Researcher: The target is Immunity protein 74 from Capnocytophaga, or possibly one domain of it: MVKIEKITRGQITISYKGQYYNILGEGLLLTEGNAYSYIIYRNSIDNTLSYVEQETILQAIIEHFWSKGQKVIIE

The starting binder is a nanobody: QLQLVESGGGLVQAGGSMRLSCAASGSISGYFMGWHRQAPGKQRELVAAIHGKATIYDDSVKGRFTISRDNTKNTVYLQMNSLKVEDTAVYYCARDKYDFSGKNTYWGQGTQVTVSS

The two are predicted to dock like this:
């Protein structure tokens, strides 16, 4: 289970299986024509995690933003 | 190879309702499923998406459209109410692991929705 601990303009801190991870990202300005609130840099996820674990983390982050009505981009 | 087949589109009067269906040839469980639309001269845009119990809607359709799914039938639905002329577009069903931006996104062929005044 993934918990979203903190979101800043440049990173997201999550907890997963008793460990903390920082994922790099970029907060976006909400302007006319820009429907996205955040870019998540998928290659910043700790690569010692399995592909399935990385998928679980990314999907939880997307769902977190969706709960706020916010769309995100995975780069 | 996964196939997504949209149905239920057609001509509808403004203020009316329409339900779109997307039948998948394989499992949709665990995937992001979404409806996108493309109006003439515009880019394809996300209308609604669902993953697990989580949903998101474009602001222009909130309160009017409802996405739902039936994992046992591998089918995704879009209930469209209070339709407006600006909802006229080709509607595409999509399946992805994330945000529908990757090369592994599966797209249907689309179904036309035309809303007349």
């Amino acid at each position: 289970m993934v918990k979203i601990e903190k979101i800043t303009r440049g990173q997201i801190t999550i907890s997963y299986k008793g460990q903390y991870y920082n994922i790099l990202g970029e907060g976006l300005l909400l302007t006319e024509g820009n429907a996205y609130s955040y870019i998540i840099y998928r290659n910043s996820i700790d690569n010692t995690l399995s592909y399935v674990e990385q998928e679980t983390i990314l999907q939880a982050i997307i769902e977190h933003f969706w709960s706020k009505g916010q769309k995100v981009i995975i780069e | 190879q996964l196939q997504l087949v949209e149905s239920g589109g057609g001509l509808v009067q403004a203020g009316g309702s329409m339900r779109l269906s997307c039948a998948a040839s394989g499992s949709i469980s665990g995937y992001f499923m979404g409806w996108h639309r493309q109006a003439p001269g515009k880019q394809r845009e996300l209308v609604a998406a669902i993953h697990g119990k989580a949903t998101i809607y474009d602001d222009s359709v909130k309160g009017r459209f409802t996405i739902s799914r039936d994992n046992t039938k591998n089918t995704v639905y879009l209930q469209m109410n209070s339709l407006k002329v600006e909802d006229t577009a080709v509607y595409y069903c999509a399946r992805d692991k994330y945000d529908f931006s990757g090369k592994n996104t599966y797209w249907g062929q689309g179904t036309q929705v035309t809303v007349s005044s």

Where do they meet?

Modeller: All structures and binding effects here are computed predictions, not measurements. Numbering runs sequentially along each chain, without an antibody scheme. The target site is mostly helical, mixing polar R42, E55, Q59 and E63 with hydrophobic L58, I62 and W66, beside I74 on a strand. The nanobody meets it mainly through F32 in CDR1, several CDR2 residues, and K97, Y98 and D99 in CDR3. Each candidate is built on and compared with the reference, the best design so far.

Researcher: Is there any binding benefit from F32W+D58Y?

Modeller: None, it's a large predicted liability. F32 rests against target Q59, I62 and W66, while D58 in CDR2 forms a salt bridge with target K71. The candidate enlarges the ring, removes the charge and has no reliable pose. Either mutation could be responsible.

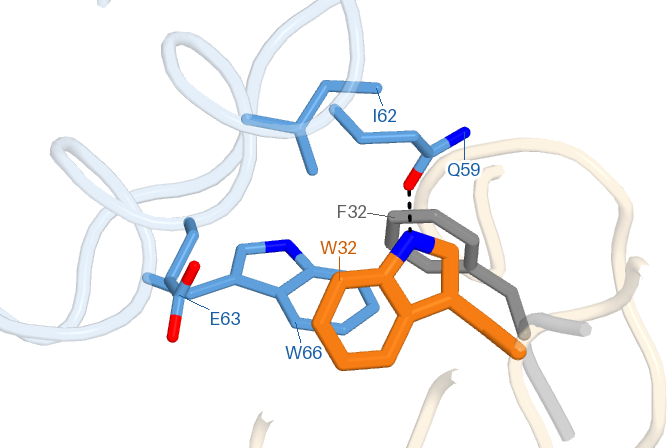
F32W beside target Q59, I62, E63 and W66, with the old side chain gray, the new one orange and target residues blue. Here and below, any dashes link polar atoms that lie close in one sampled model; a bond that most other predictions lack is treated as absent in the text.

Researcher: Does A54F+D99I do anything to binding at all?

Modeller: Yes, it greatly weakens predicted binding. A54 in CDR2 touches target E63, and D99 lies against target I74, hydrogen-bonding to its backbone. Isoleucine's side chain cannot make that bond, but the pose is uncertain and the two effects can't be separated.

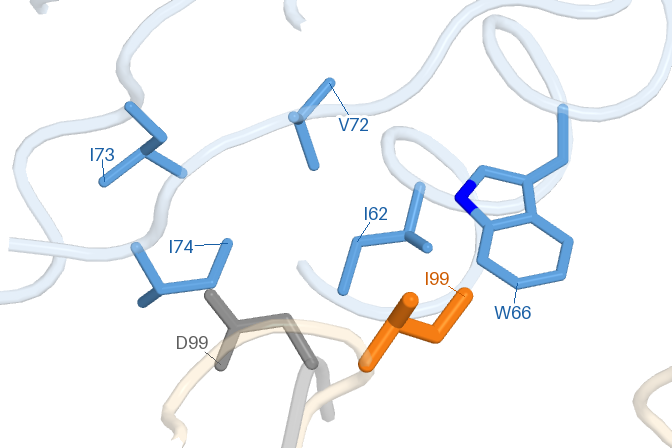
D99I with target I62, W66, V72, I73 and I74.

Researcher: Summarise the binding consequence of D99V alone.

Modeller: Sharply reduced predicted binding, with no dependable placement. Valine also cannot hydrogen-bond to the backbone of target I74, which suggests that this polar contact helps hold the starting pose.

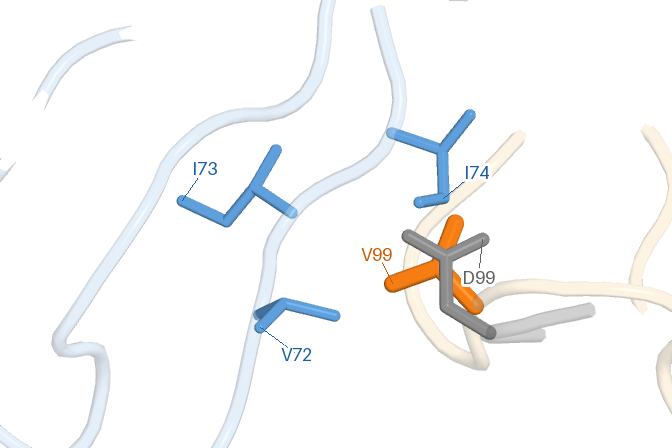
D99V near target V72, I73 and I74.

Researcher: Is T55M+Y98D predicted to be the better binder?

Modeller: No, predicted far worse, without a settled pose. T55 in CDR2 only grazes target W66, whereas Y98 spreads across target R42, E55, L58, Q59 and I62. Replacing that ring with a negative charge near E55 is the likelier cause, though it isn't isolated.

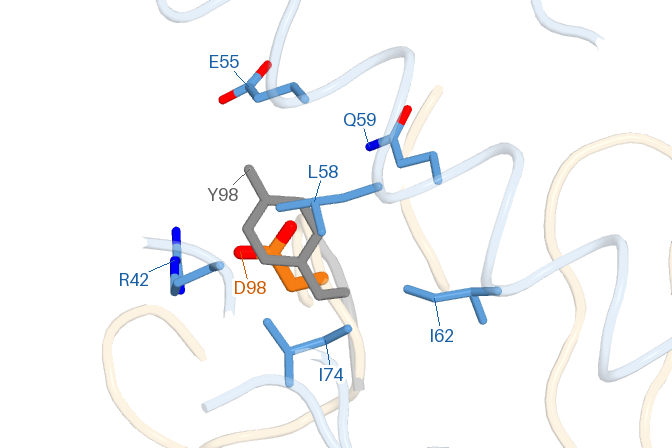
Y98D laid onto the reference pose, with target R42, E55, L58, Q59, I62 and I74.

Researcher: Any binding benefit from Y98F?

Modeller: Yes, a predicted benefit, and this becomes the reference. The ring keeps target E55, L58, Q59 and I62 but no longer meets R42. Elsewhere, binder L46 leaves target K71 and binder H51 leaves target W66. Lost contacts don't explain a gain, but a ring without a hydroxyl may be easier to bury against L58 and I62.

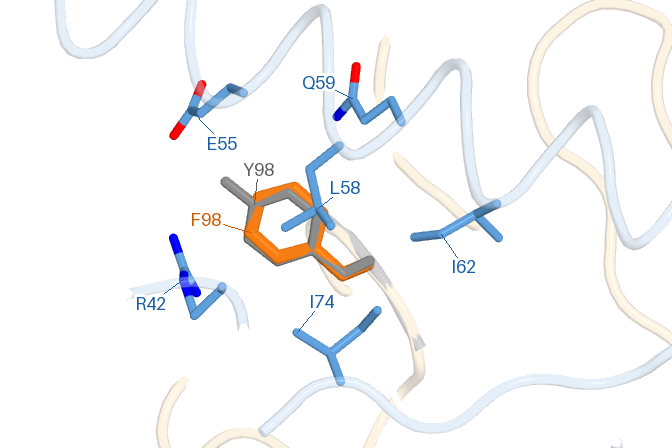
Y98F among target R42, E55, L58, Q59, I62 and I74.

Researcher: Does F32N do anything to binding?

Modeller: Yes, it's predicted to weaken it severely, and no trustworthy pose emerges. Small, polar asparagine probably cannot cover target I62 and W66 as the CDR1 ring does.

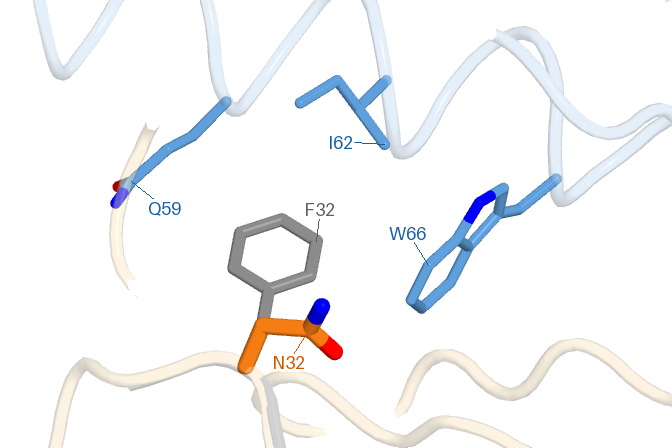
F32N laid onto the reference pose, with target Q59, I62 and W66.

Researcher: Summarise what A54F+I56V means for binding.

Modeller: Greatly enhanced predicted binding, so both mutations join Y98F in the reference. Where alanine touches only target E63, F54 also reaches W66. I56, also in CDR2, spans target W66, G69, Q70 and K71, while the smaller valine keeps only W66.

The pose shifts. The backbone of binder G30 gains a hydrogen bond to target Q59, binder F32 reaches target E63, and framework L46 meets target W66. Binder D58 loses its salt bridge, and D99 leaves target I74 for I62 and W66. Fuller packing around W66 plausibly outweighs those losses, though neither mutation can take sole credit.

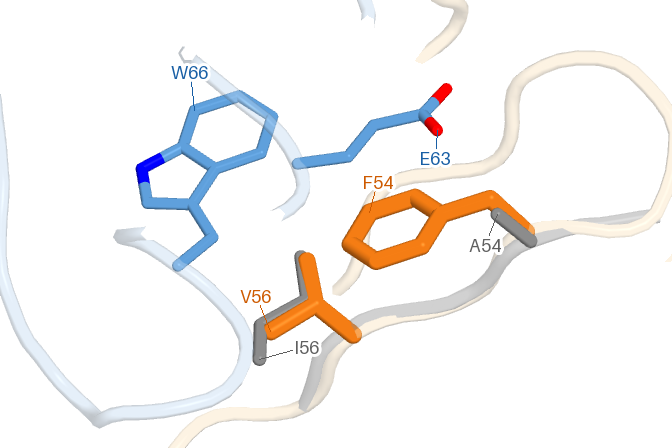
A54F+I56V with target E63 and W66, the old binder laid onto the new pose.

Researcher: Is F98R predicted to bind better than this reference?

Modeller: No, predicted much worse, with no credible placement. In the shifted pose, F98 contacts target R42, E55, L58, Q59, I62 and I74. Arginine could in principle pair with E55, but it probably suits the hydrophobic residues poorly.

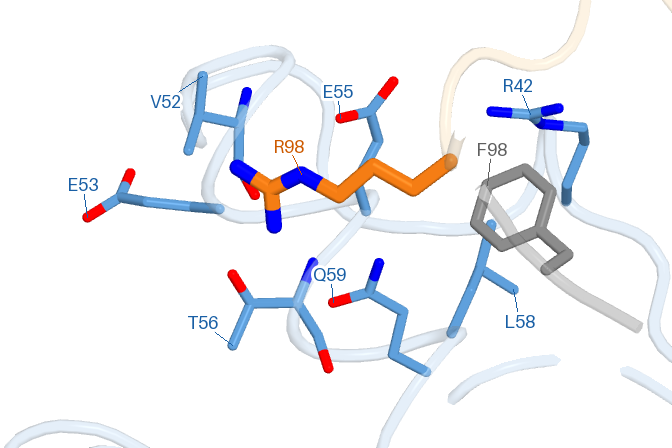
F98R laid onto the reference pose, with target residues including R42, E55, L58 and Q59.

Researcher: Does F98N bring any binding benefit?

Modeller: None, it's a major predicted liability. Asparagine hydrogen-bonds to target E55 but packs only against I62. Binder K97 loses its salt bridge to E55, and binder L46 loses target W66. The new bond seems a poor trade for the ring's packing and that charge pair.

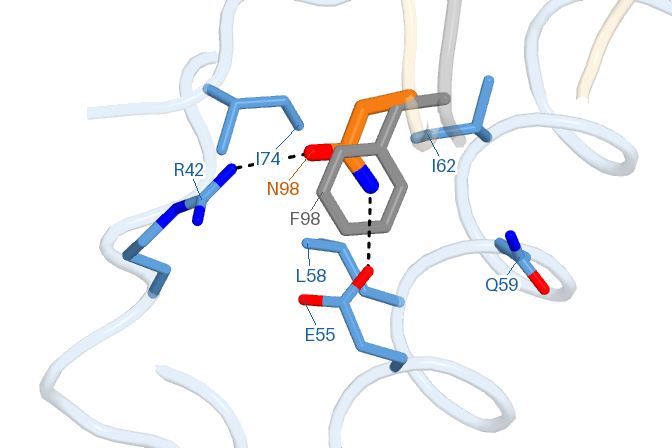
F98N with target R42, E55, L58, Q59, I62 and I74.

Researcher: Does K97S+D99E affect binding at all?

Modeller: Yes, modelled binding is far weaker, and the pose is unresolved. K97 lies along target E55 and pairs with its charge, while its backbone hydrogen-bonds to target Q59. Serine cannot keep the salt bridge, and glutamate at 99 puts a longer acid by target I62 and W66. Both may contribute.

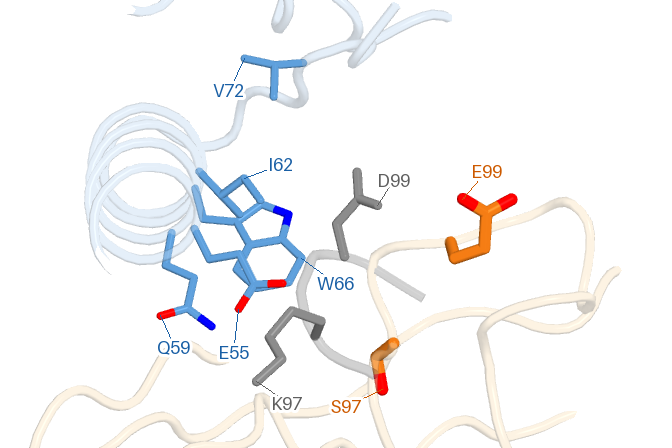
K97S+D99E laid onto the reference pose, with target E55, Q59, I62, W66 and V72.

Researcher: Sum up the binding consequence of G30I+F54L.

Modeller: Strongly reduced predicted binding. I30 in CDR1 keeps the backbone bond to target Q59, but L54 touches target E63 and S67 instead of E63 and W66. Binder H51 gains packing on target E63 and loses its bond to Q59, while binder L46 and D99 lose target W66 and I62 respectively. Thinner packing around W66 may matter, but G30I could share the blame.

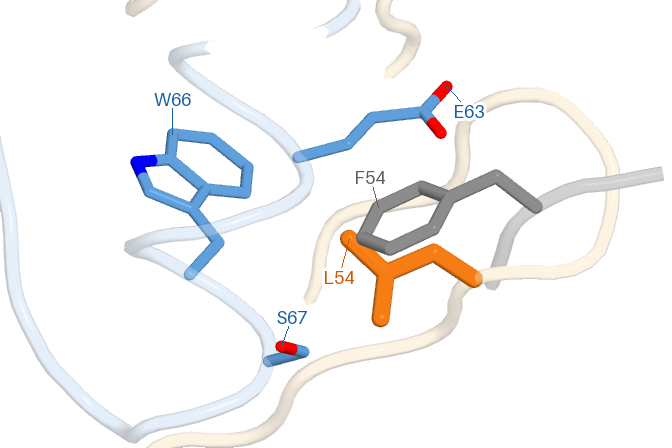
F54L beside target E63, W66 and S67.

Researcher: Is F54I expected to be the better binder?

Modeller: No, predicted far worse, although isoleucine still touches target E63 and W66. Binder L46 and D58 return to target K71, and binder H51 gains packing on E63. Meanwhile binder G30, F32 and L46 lose target Q59, E63 and W66 respectively. This partial return to the starting contacts suggests that the ring at 54 supports the shifted pose.

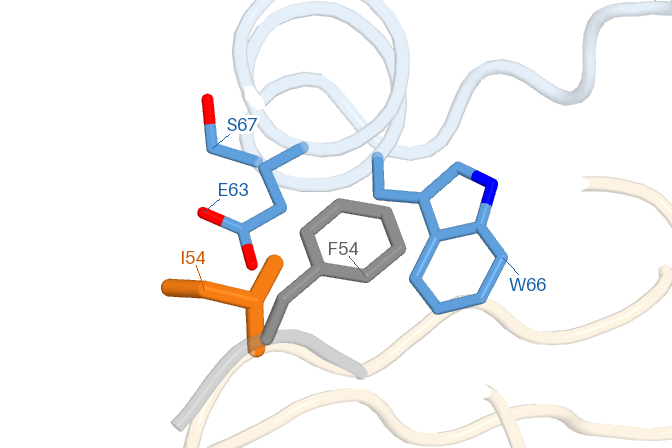
F54I with target E63, W66 and S67, the old binder laid onto the new pose.

Researcher: Any benefit to binding from F32K?

Modeller: None, it's a heavy predicted liability, with no reliable pose. F32 sits against target Q59, E63 and W66. Lysine might complement E63's charge, but apparently that cannot replace a ring beside W66.

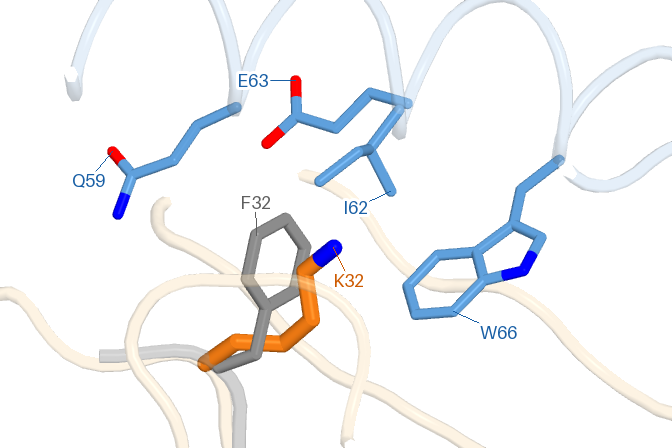
F32K laid onto the reference pose, with target Q59, I62, E63 and W66.

Researcher: Does F98H change binding at all?

Modeller: Yes, it greatly weakens computed binding. Histidine hydrogen-bonds to target E55 and retains packing only on I62 and I74. As with asparagine, binder K97 loses target E55 and binder L46 loses target W66. A polar group here may compete with the lysine, so a ring alone seems insufficient.

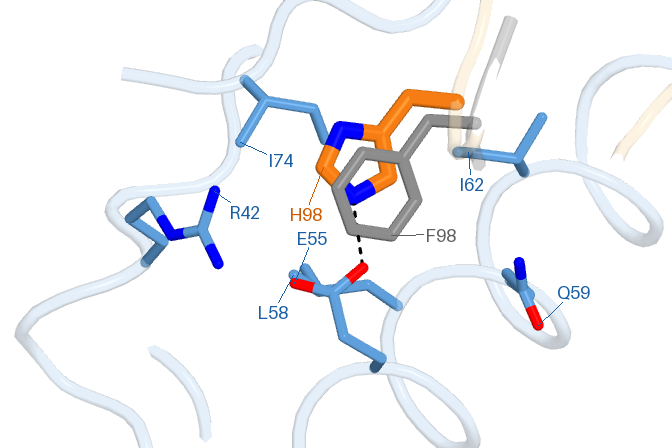
F98H among target R42, E55, L58, Q59, I62 and I74.

Researcher: Summarise the effect of F54Y+F98R on binding.

Modeller: Much reduced predicted binding, with uncertain placement. Tyrosine adds a hydroxyl to the ring by target E63 and W66, while arginine replaces the ring covering target L58 and I62. F98R is already damaging alone, so this says little about F54Y.

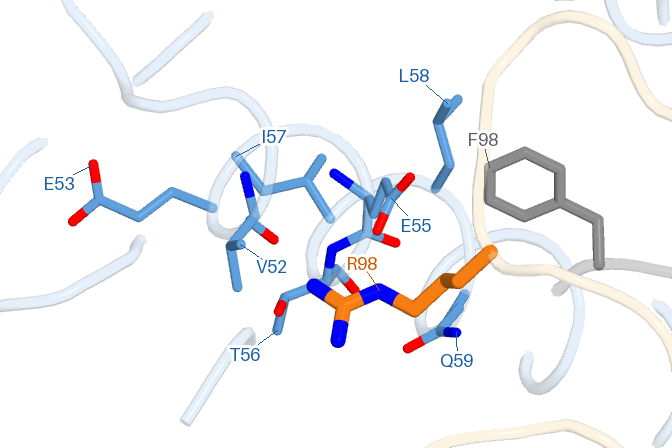
F98R laid onto the reference pose, with target residues including E53, E55, L58 and Q59.

Researcher: Is G30I+F98S predicted to be the better binder?

Modeller: No, predicted far worse, and no dependable pose results. G30 meets target Q59 through its backbone, a bond isoleucine can keep. Serine is probably too small and polar to replace F98's broad packing, although neither mutation is isolated.

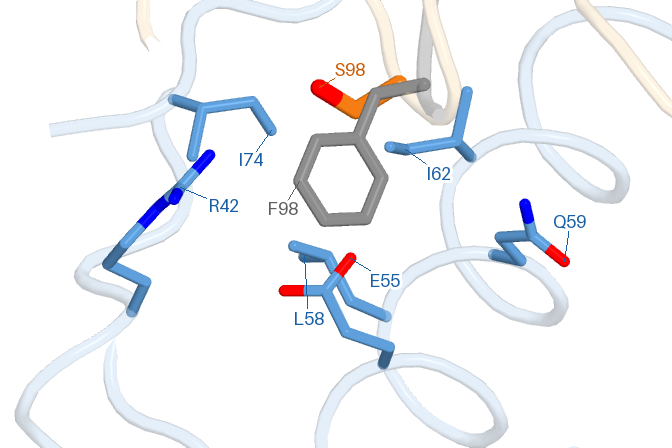
F98S with target R42, E55, L58, Q59, I62 and I74.

Researcher: Is there any binding benefit from F98W+D99F?

Modeller: None, it's a large predicted liability. F98 already fits against target L58 and I62, with D99 beside target I62 and W66. Two larger side chains may crowd CDR3 against the helix, but without a trustworthy pose that remains a guess.

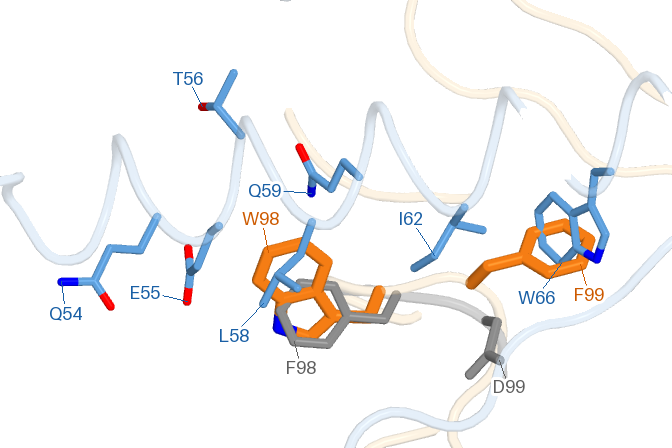
F98W+D99F laid onto the reference pose, with target residues including E55, L58, Q59, I62 and W66.

Researcher: Which design is best overall?

Modeller: A54F+I56V+Y98F, which has a confidently modelled interface and is predicted to bind far better than the start: QLQLVESGGGLVQAGGSMRLSCAASGSISGYFMGWHRQAPGKQRELVAAIHGKFTVYDDSVKGRFTISRDNTKNTVYLQMNSLKVEDTAVYYCARDKFDFSGKNTYWGQGTQVTVSS

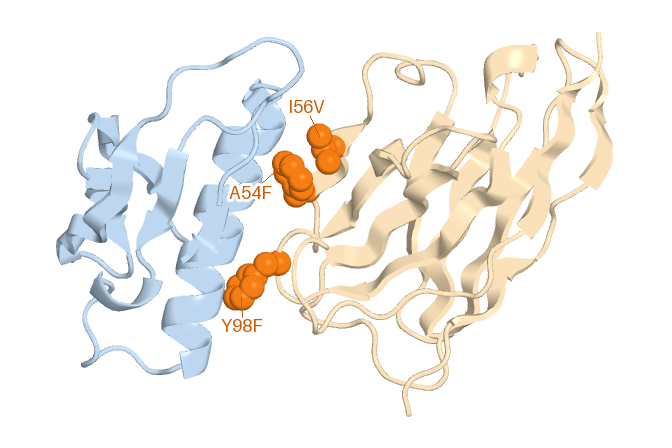
The whole final complex, with the target pale blue, the binder pale orange and side chains that differ from the start as orange spheres.

Researcher: What does this target want from a binder?

Modeller: The predictions favor three phenylalanines along its helical face. Binder F98 covers target L58, I62 and their neighbours, while binder F32 and F54 both meet target E63 and W66. That tryptophan is further surrounded by binder L46, A49, V56, D99 and F100, though valine's own contribution is unknown. Polar contacts complete the fit: binder K97 pairs with target E55, binder H51 hydrogen-bonds to target Q59 and E63, and the backbones of binder G30 and K97 also bond to Q59.

They disfavor polar or charged replacements at binder 32 and 98, even those that add a hydrogen bond, and branched aliphatic residues in place of F54. Tryptophan at 32 or 98 and serine at 97 fare badly too, though each appears only alongside another mutation. Every candidate that replaces D99 is worse, so aspartate is the safer choice there. Context also matters: A54F fares far worse with D99I on the starting design, and far better with I56V once Y98F is in place.